# Reshaping a minibinder for a TIGR03985 family CRISPR-associated protein

The binder covers a surface of two helical stretches, neighbouring loops and part of a sheet, where charged and nonpolar side chains mingle. This surface belongs to a TIGR03985 family CRISPR-associated protein from Cyanophyceae, possibly shown here as a single domain. All structures and effects below come from computer modelling, not from measurement.

Target sequence: WGSDFYLPKALLILRFSPEFARRYVESTVRHPTFQPIAYERIPALVQRAVADAREREQILNIVRQRPTSDRYFRAWARVGDTNFTMRLRDWRPNGEVIAPLAYREQMAREAQAELQFYRPDLKLS

Starting binder, 94 residues: QDVWAYKDDDGNYIVVIRGDPSADGRPPRWYYLRFSEDGRMRLSVEDEDDDDDFDELEELADMQLSPEEFAELKAAYAQSPVSALAYALRLAAR

The predicted pose of the binder on its target:
Amino acid sequence: WGSDFYLPKALLILRFSPEFARRYVESTVRHPTFQPIAYERIPALVQRAVADAREREQILNIVRQRPTSDRYFRAWARVGDTNFTMRLRDWRPNGEVIAPLAYREQMAREAQAELQFYRPDLKLS
Amino acid sequence: QDVWAYKDDDGNYIVVIRGDPSADGRPPRWYYLRFSEDGRMRLSVEDEDDDDDFDELEELADMQLSPEEFAELKAAYAQSPVSALAYALRLAAR
């Protein structure tokens, strides 16, 4: 039976500025599950894809803090999918992981580690 | 009934409402209302399902509001997001 269906998959929600999405995201070869999603459909997507109500609220609070003109995309990625994660890194600092929160926190930890390489002095305060 | 409403600094209003489940077991419907200070209004709907399908939304309206219609929609929004949706649905049914 469908073994891929039983492996952990994360529904990713990504945000870009309209200009960056138009120039560098919409025109590139995409992962088969990488699709645009309208800003107003984000609450429905989160309701279906995120089981924890507190996590849903946190995600939607982040989305409320972004311009409604920003471009959102959804994608399915397996837990630990390094090929997709490397693509996200190629878009830095122009792409934002909105969901799931665990993936967002991973991106934050990586960015902090990179900052430490270039600006170790910011840790002195 | 799940209600999500947002207004950005650029004058865009977003209302998202998840309807109650149908008594006959049909999935809830999601209503998406977007309108802006320039009077443009879009209203769409979909049935809740597995969201892998990327199903196309059913567009109920995509219209330029008269100044009077916009004022009424904005007043309804100020009362509640549900009131704004109700007014928008009446506009779409004309």

Each design makes substitutions in the baseline, the best binder so far, and is compared with it.

## 1. What do W4->Q, W30->F and R34->V do?

Binder W4, in the first strand, rests against target Y39, P43, L60 and R64. In the third strand, W30 covers target P43, A44 and Q47, while R34 forms a salt bridge with target E40 and a hydrogen bond with T68.

The design is predicted to destabilize the complex greatly and has no reliable placement. Shrinking both tryptophans may remove too much nonpolar contact.

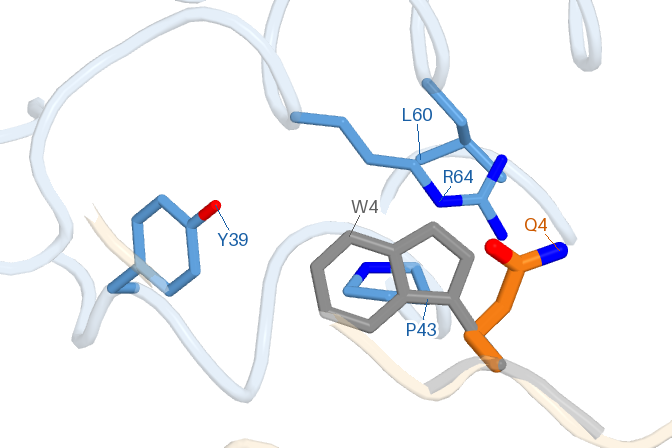
W4->Q, overlaid on the baseline pose, beside target Y39, P43, L60 and R64, with the old side chain gray, the new orange and the target blue. These views use one predicted model apiece and draw its polar contacts as dashes; the description keeps to bonds found in a majority of the models.

## 2. How does the binder respond to A5->G and D55->I?

Strand residue A5 only grazes target R64, and loop residue D55 brushes target R41.

The predicted effect is strongly negative, leaving the binding position uncertain. Such faint contacts do not explain this, though glycine can loosen a strand.

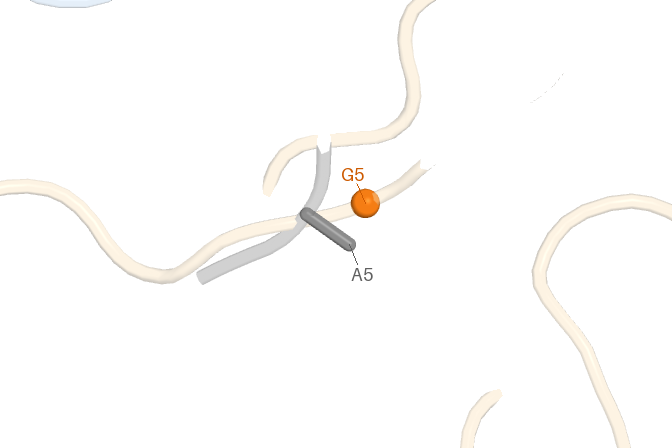
A5->G, overlaid on the baseline pose, with no target residue near enough to draw.

## 3. What follows from W30->A, Y32->R and E46->D?

Beside W30 on the target helix, binder Y32 lies against target E40 and R41. E46, in the fourth strand, forms a salt bridge with that R41.

The modelled interface deteriorates sharply, and no dependable arrangement emerges. Lost ring contact, a positive charge near target R41 and a shorter acid could each contribute.

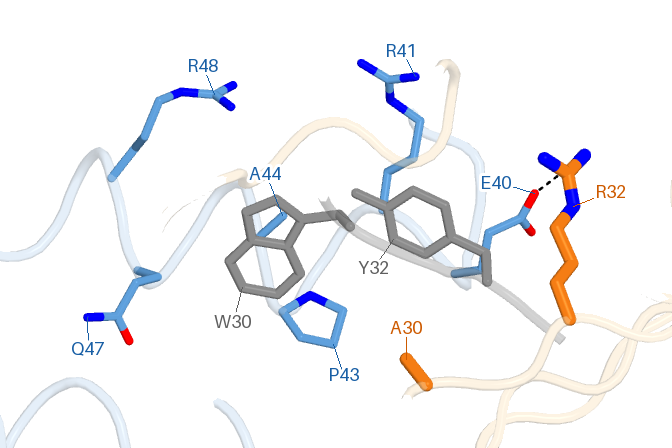
Y32->R and W30->A near target E40, R41, P43, A44, Q47 and R48.

## 4. What happens with E46->Q, E48->R and D51->E?

Binder E46 pairs with target R41. In the following loop, E48 has no lasting contact and D51 skims target R48.

A large destabilization is predicted, without a trustworthy pose. The binder becomes less negative opposite target arginines, which probably weakens the attraction.

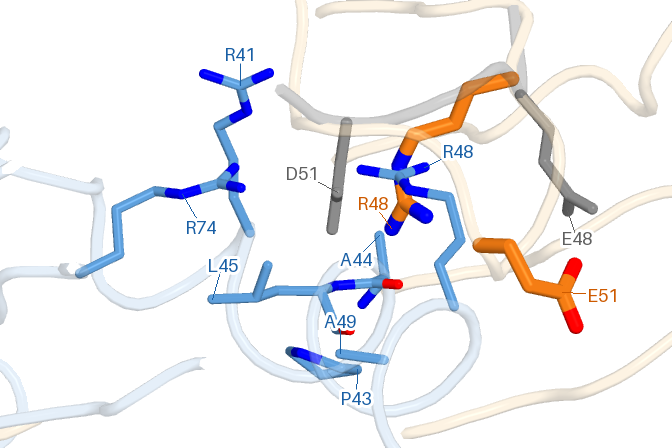
D51->E and E48->R, overlaid on the baseline pose, near target R41, A44, L45, R48 and R74.

## 5. How do W4->H and D52->E fare?

Binder W4 covers the patch around target P43 and L60, and loop residue D52 makes a salt bridge with target R74.

The predicted effect is heavily negative, and the docking is unresolved. Histidine, like glutamine, may be too polar for that patch, though the longer acid could also be responsible.

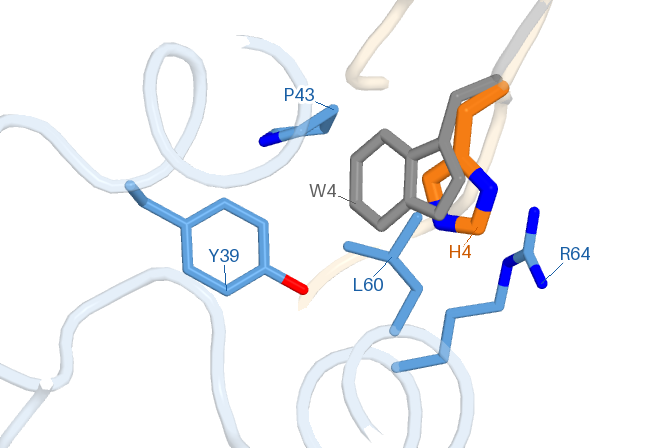
W4->H, overlaid on the baseline pose, with target Y39, P43, L60 and R64.

## 6. What comes of E46->I, D49->F and L57->A?

Binder E46 and loop residue L57 both meet target R41, by charge and by packing respectively. The backbone of D49 hydrogen-bonds to target R48.

Here the modelled interface deteriorates badly, with no credible pose. Trading two acids for oily residues likely suits the target's arginines poorly.

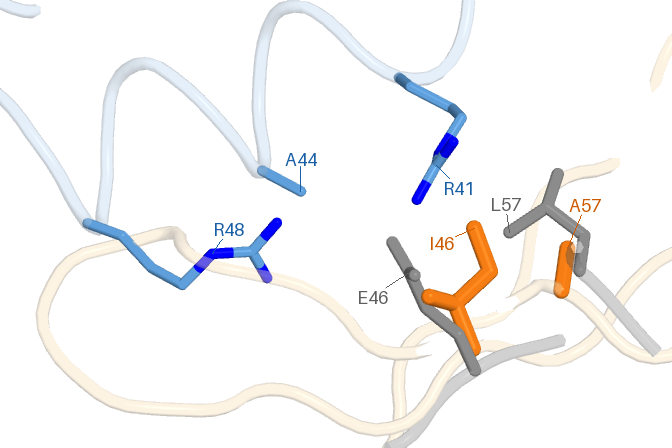
E46->I and L57->A, overlaid on the baseline pose, near target R41, A44 and R48.

## 7. What is the effect of A5->W, D51->W and D52->Y?

Binder A5 and D51 lie at the fringes of target R64 and R48, respectively, while D52 pairs with target R74.

These substitutions are predicted to destabilize the complex severely, and the binder's position is unclear. Three large rings may crowd the surface, and two negative charges disappear.

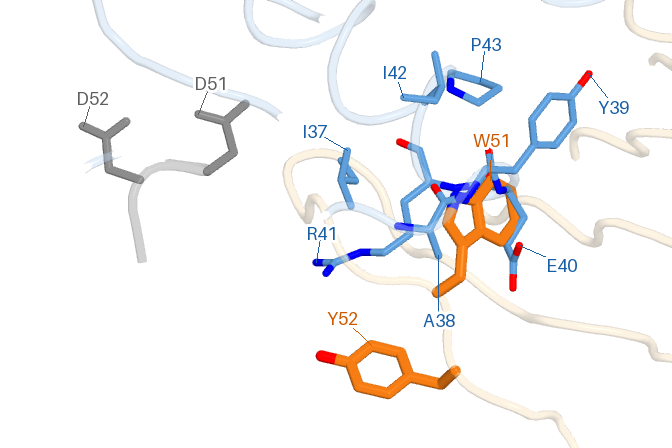
D51->W and D52->Y, overlaid on the baseline pose, along target I37 through P43.

## 8. Where do I14->L, E48->A and F54->M lead?

Binder I14, in the second strand, sits on target Y39 and E40. In the loop, F54 leans on target R74 and E48 has no steady partner.

The predicted effect is very negative, with no settled arrangement. The cause is unclear, although leucine generally favors strands less than isoleucine does.

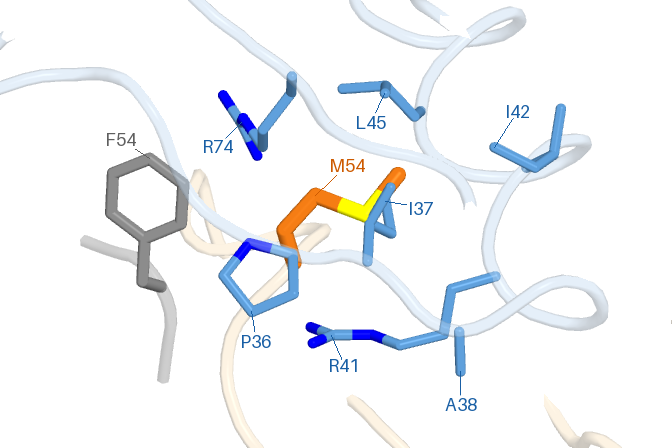
F54->M, overlaid on the baseline pose, near target I37, A38, R41, L45 and R74.

## 9. What about E46->I, D55->E and L57->F?

All three binder positions face target R41: E46 through a salt bridge, L57 through packing and D55 only marginally.

The modelled interface deteriorates steeply and cannot be placed with confidence. Losing the salt bridge is again a plausible cause, though it is not tested alone.

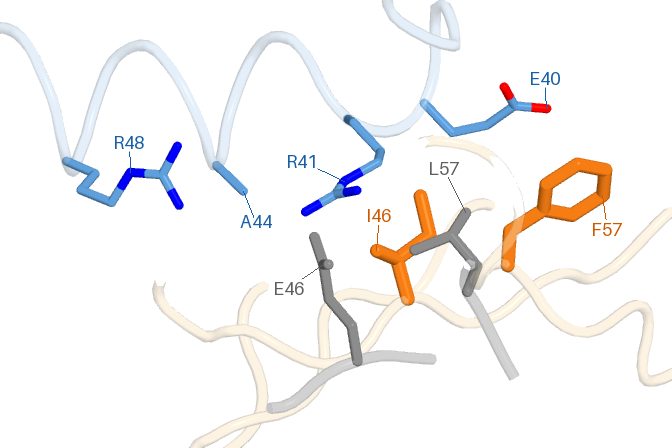
E46->I and L57->F beside target E40, R41, A44 and R48.

## 10. What do L57->P and K74->R bring?

Binder L57 rests on target R41. Binder K74, in the first helix, has no regular contact with the target.

The pair is predicted to stabilize the complex greatly, and both substitutions enter the baseline. P57 still touches target R41, and the new arginine makes no steady contact. Binder R18 gains packing on target Q47, while Y6 loses its contacts with target R64 and R66. These changes hardly explain the gain, but proline may stiffen the loop in a useful shape.

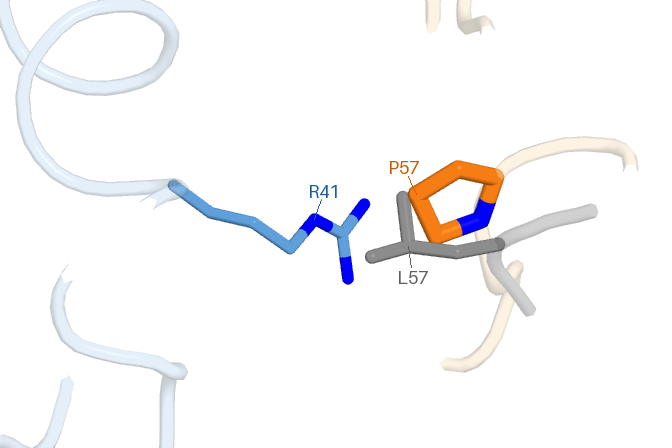
L57->P next to target R41.

## 11. How does the complex take D9->A, R18->F and P57->I?

Binder D9, in a loop, hydrogen-bonds to target S69. Strand residue R18 lies on target Q47, and P57 on target R41.

The predicted effect is strongly negative, and the pose becomes unreliable. Losing proline's constraint could matter, but the other substitutions cloud that reading.

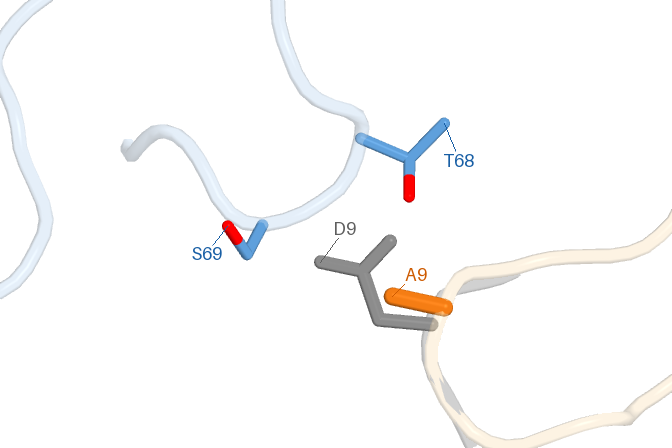
D9->A, overlaid on the baseline pose, near target T68 and S69.

## 12. What results from W4->F, D9->P and R34->L?

Binder W4 now spans target Y39, P43, L60, V63 and R64. D9 bonds to target S69, and R34 pairs with target E40.

The modelled interface improves, making this the baseline. The binder shifts: F4 sits on target P43 and L60, P9 on Q65 and R66, and L34 on E40. Binder Y6 gains a hydrogen bond to target Y39 and D8 packs against target P67, while R18 leaves target Q47.

Unlike glutamine or histidine, phenylalanine keeps position 4 nonpolar, which probably suits this patch. The salt bridge from position 34 appears dispensable in this combination.

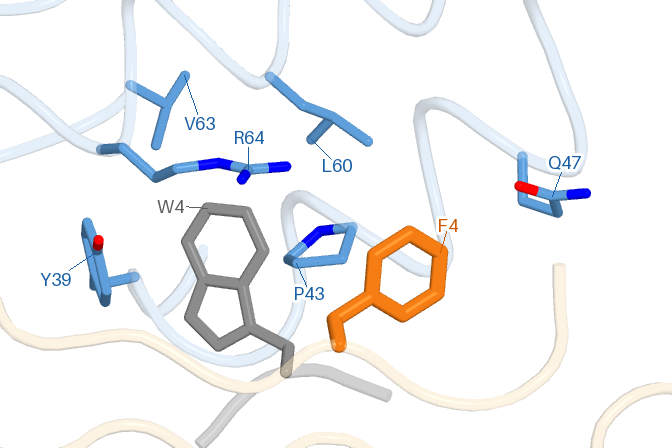
W4->F among target Y39, P43, Q47, L60, V63 and R64.

## 13. What changes with N12->T, D53->E and F54->S?

Binder N12, in the second strand, hydrogen-bonds to target T68. In the loop, D53 pairs with target R74 and F54 touches target Q35.

The design is predicted to destabilize the complex considerably and is set aside. In a shifted pose, T12 scarcely reaches target T68, E53 trades the salt bridge for a backbone hydrogen bond, and S54 has no stable contact. Binder Y6 also loses its bond to target Y39. Weakening several separate anchors probably explains the decline.

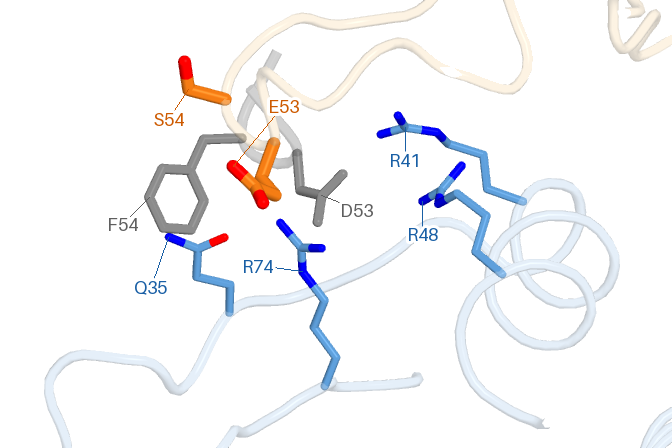
D53->E and F54->S near target Q35, R41, R48 and R74.

## 14. How do Y32->N, E48->D and D51->P play out?

Binder Y32 covers target E40, R41 and A44. E48 grazes target R48, and D51 has no persistent contact.

The predicted effect is positive, so all three are carried forward. N32 still meets target E40 and R41, D48 remains peripheral, and P51 settles against target L45, R48 and A49. Binder W30 gains contact with target R48, L34 with T68, and R42 with E40.

Proline's compact nonpolar ring may fit this helix face better than the glutamate or tryptophan tried earlier, though its contribution is not isolated.

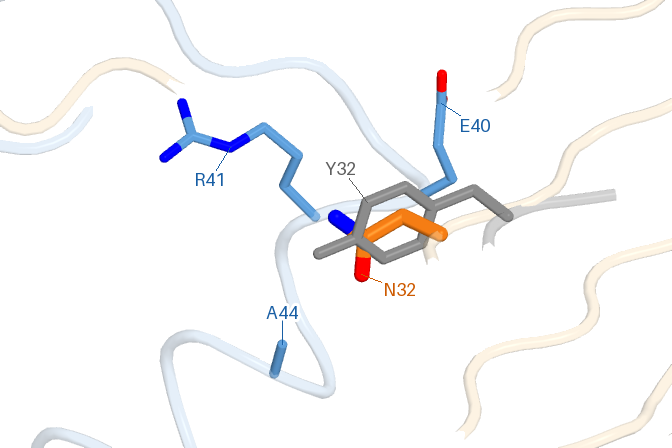
Y32->N beside target E40, R41 and A44.

## 15. What do D8->N, D10->M and E46->Y produce?

Binder D8, in the first strand, touches target P67 and hydrogen-bonds to T68, including its backbone. Loop residue D10 brushes target P67, and E46 bridges target R41 and R48.

The modelled interface deteriorates greatly, so the baseline stands. N8 retains only glancing contacts, M10 lies on target R66 and P67, and Y46 packs on target R41 without either salt bridge. The new packing apparently cannot replace the lost polar bonds.

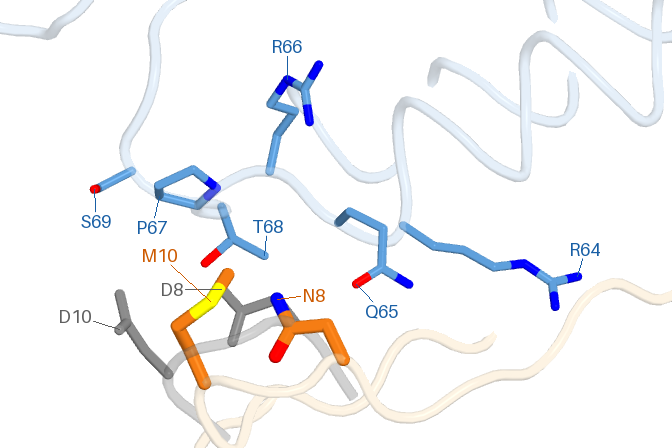
D8->N and D10->M along target R64 through S69.

## 16. What is the outcome of D8->E and E46->D?

Binder D8 holds target T68 by hydrogen bonds, and E46 pairs with target R41 and R48.

The swap is predicted to destabilize the complex severely, yielding no convincing pose. Both charges are preserved, so side-chain length probably matters at one or both positions.

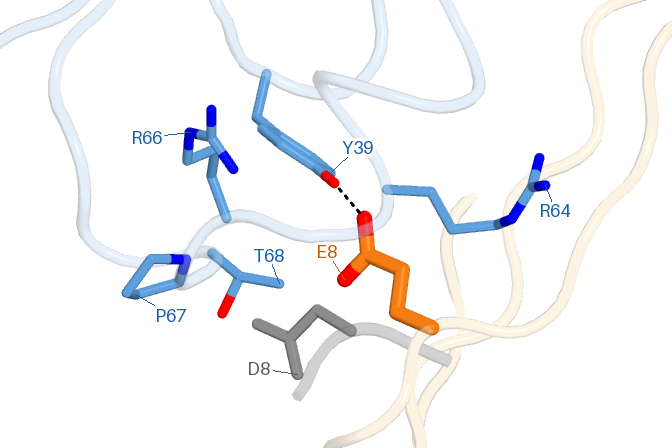
D8->E near target Y39, R64, R66, P67 and T68.

## What does this target want from a binder?

Design 14 is the best overall, with a confidently modelled interface predicted to be far better than the starting one. It carries W4->F, D9->P, Y32->N, R34->L, E48->D, D51->P, L57->P and K74->R.

Final sequence: QDVFAYKDPDGNYIVVIRGDPSADGRPPRWYNLLFSEDGRMRLSVEDDDDPDDFDEPEELADMQLSPEEFAELRAAYAQSPVSALAYALRLAAR

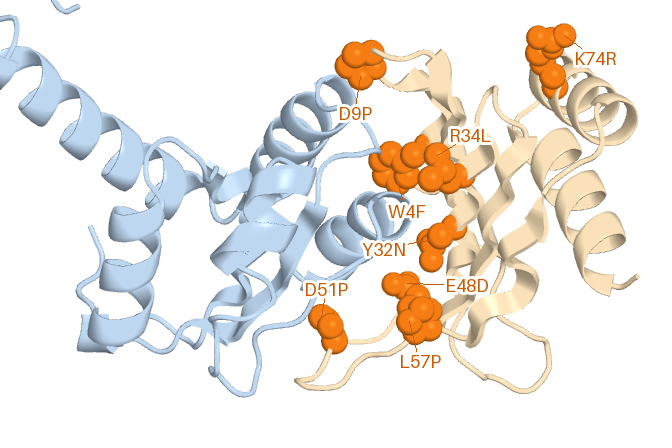
The final complex, with the target pale blue, the binder pale orange and side chains that differ from the start as orange spheres.

The predictions favor nonpolar cover along the target's helices: binder F4 on P43 and L60, I14 on Y39, and W30 on A44, Q47 and R48. They also favor hydrogen bonds from binder Y6 to target Y39, and from D8 and N12 to target T68.

Opposite the target's positive charges, the model prefers acids. Binder E46, D49 and D55 engage target R48, E46 and D55 reach R41, D55 also meets R74, and D53 pairs with K9. Prolines at binder positions 9, 51 and 57 add packing and may steady the loops.

Since substitutions always come in groups, the cautions are inferences. The predictions argue against polar residues at binder position 4, shrinking W30, crowding the acidic loop with large rings, and altering the charge or length of D8 or E46.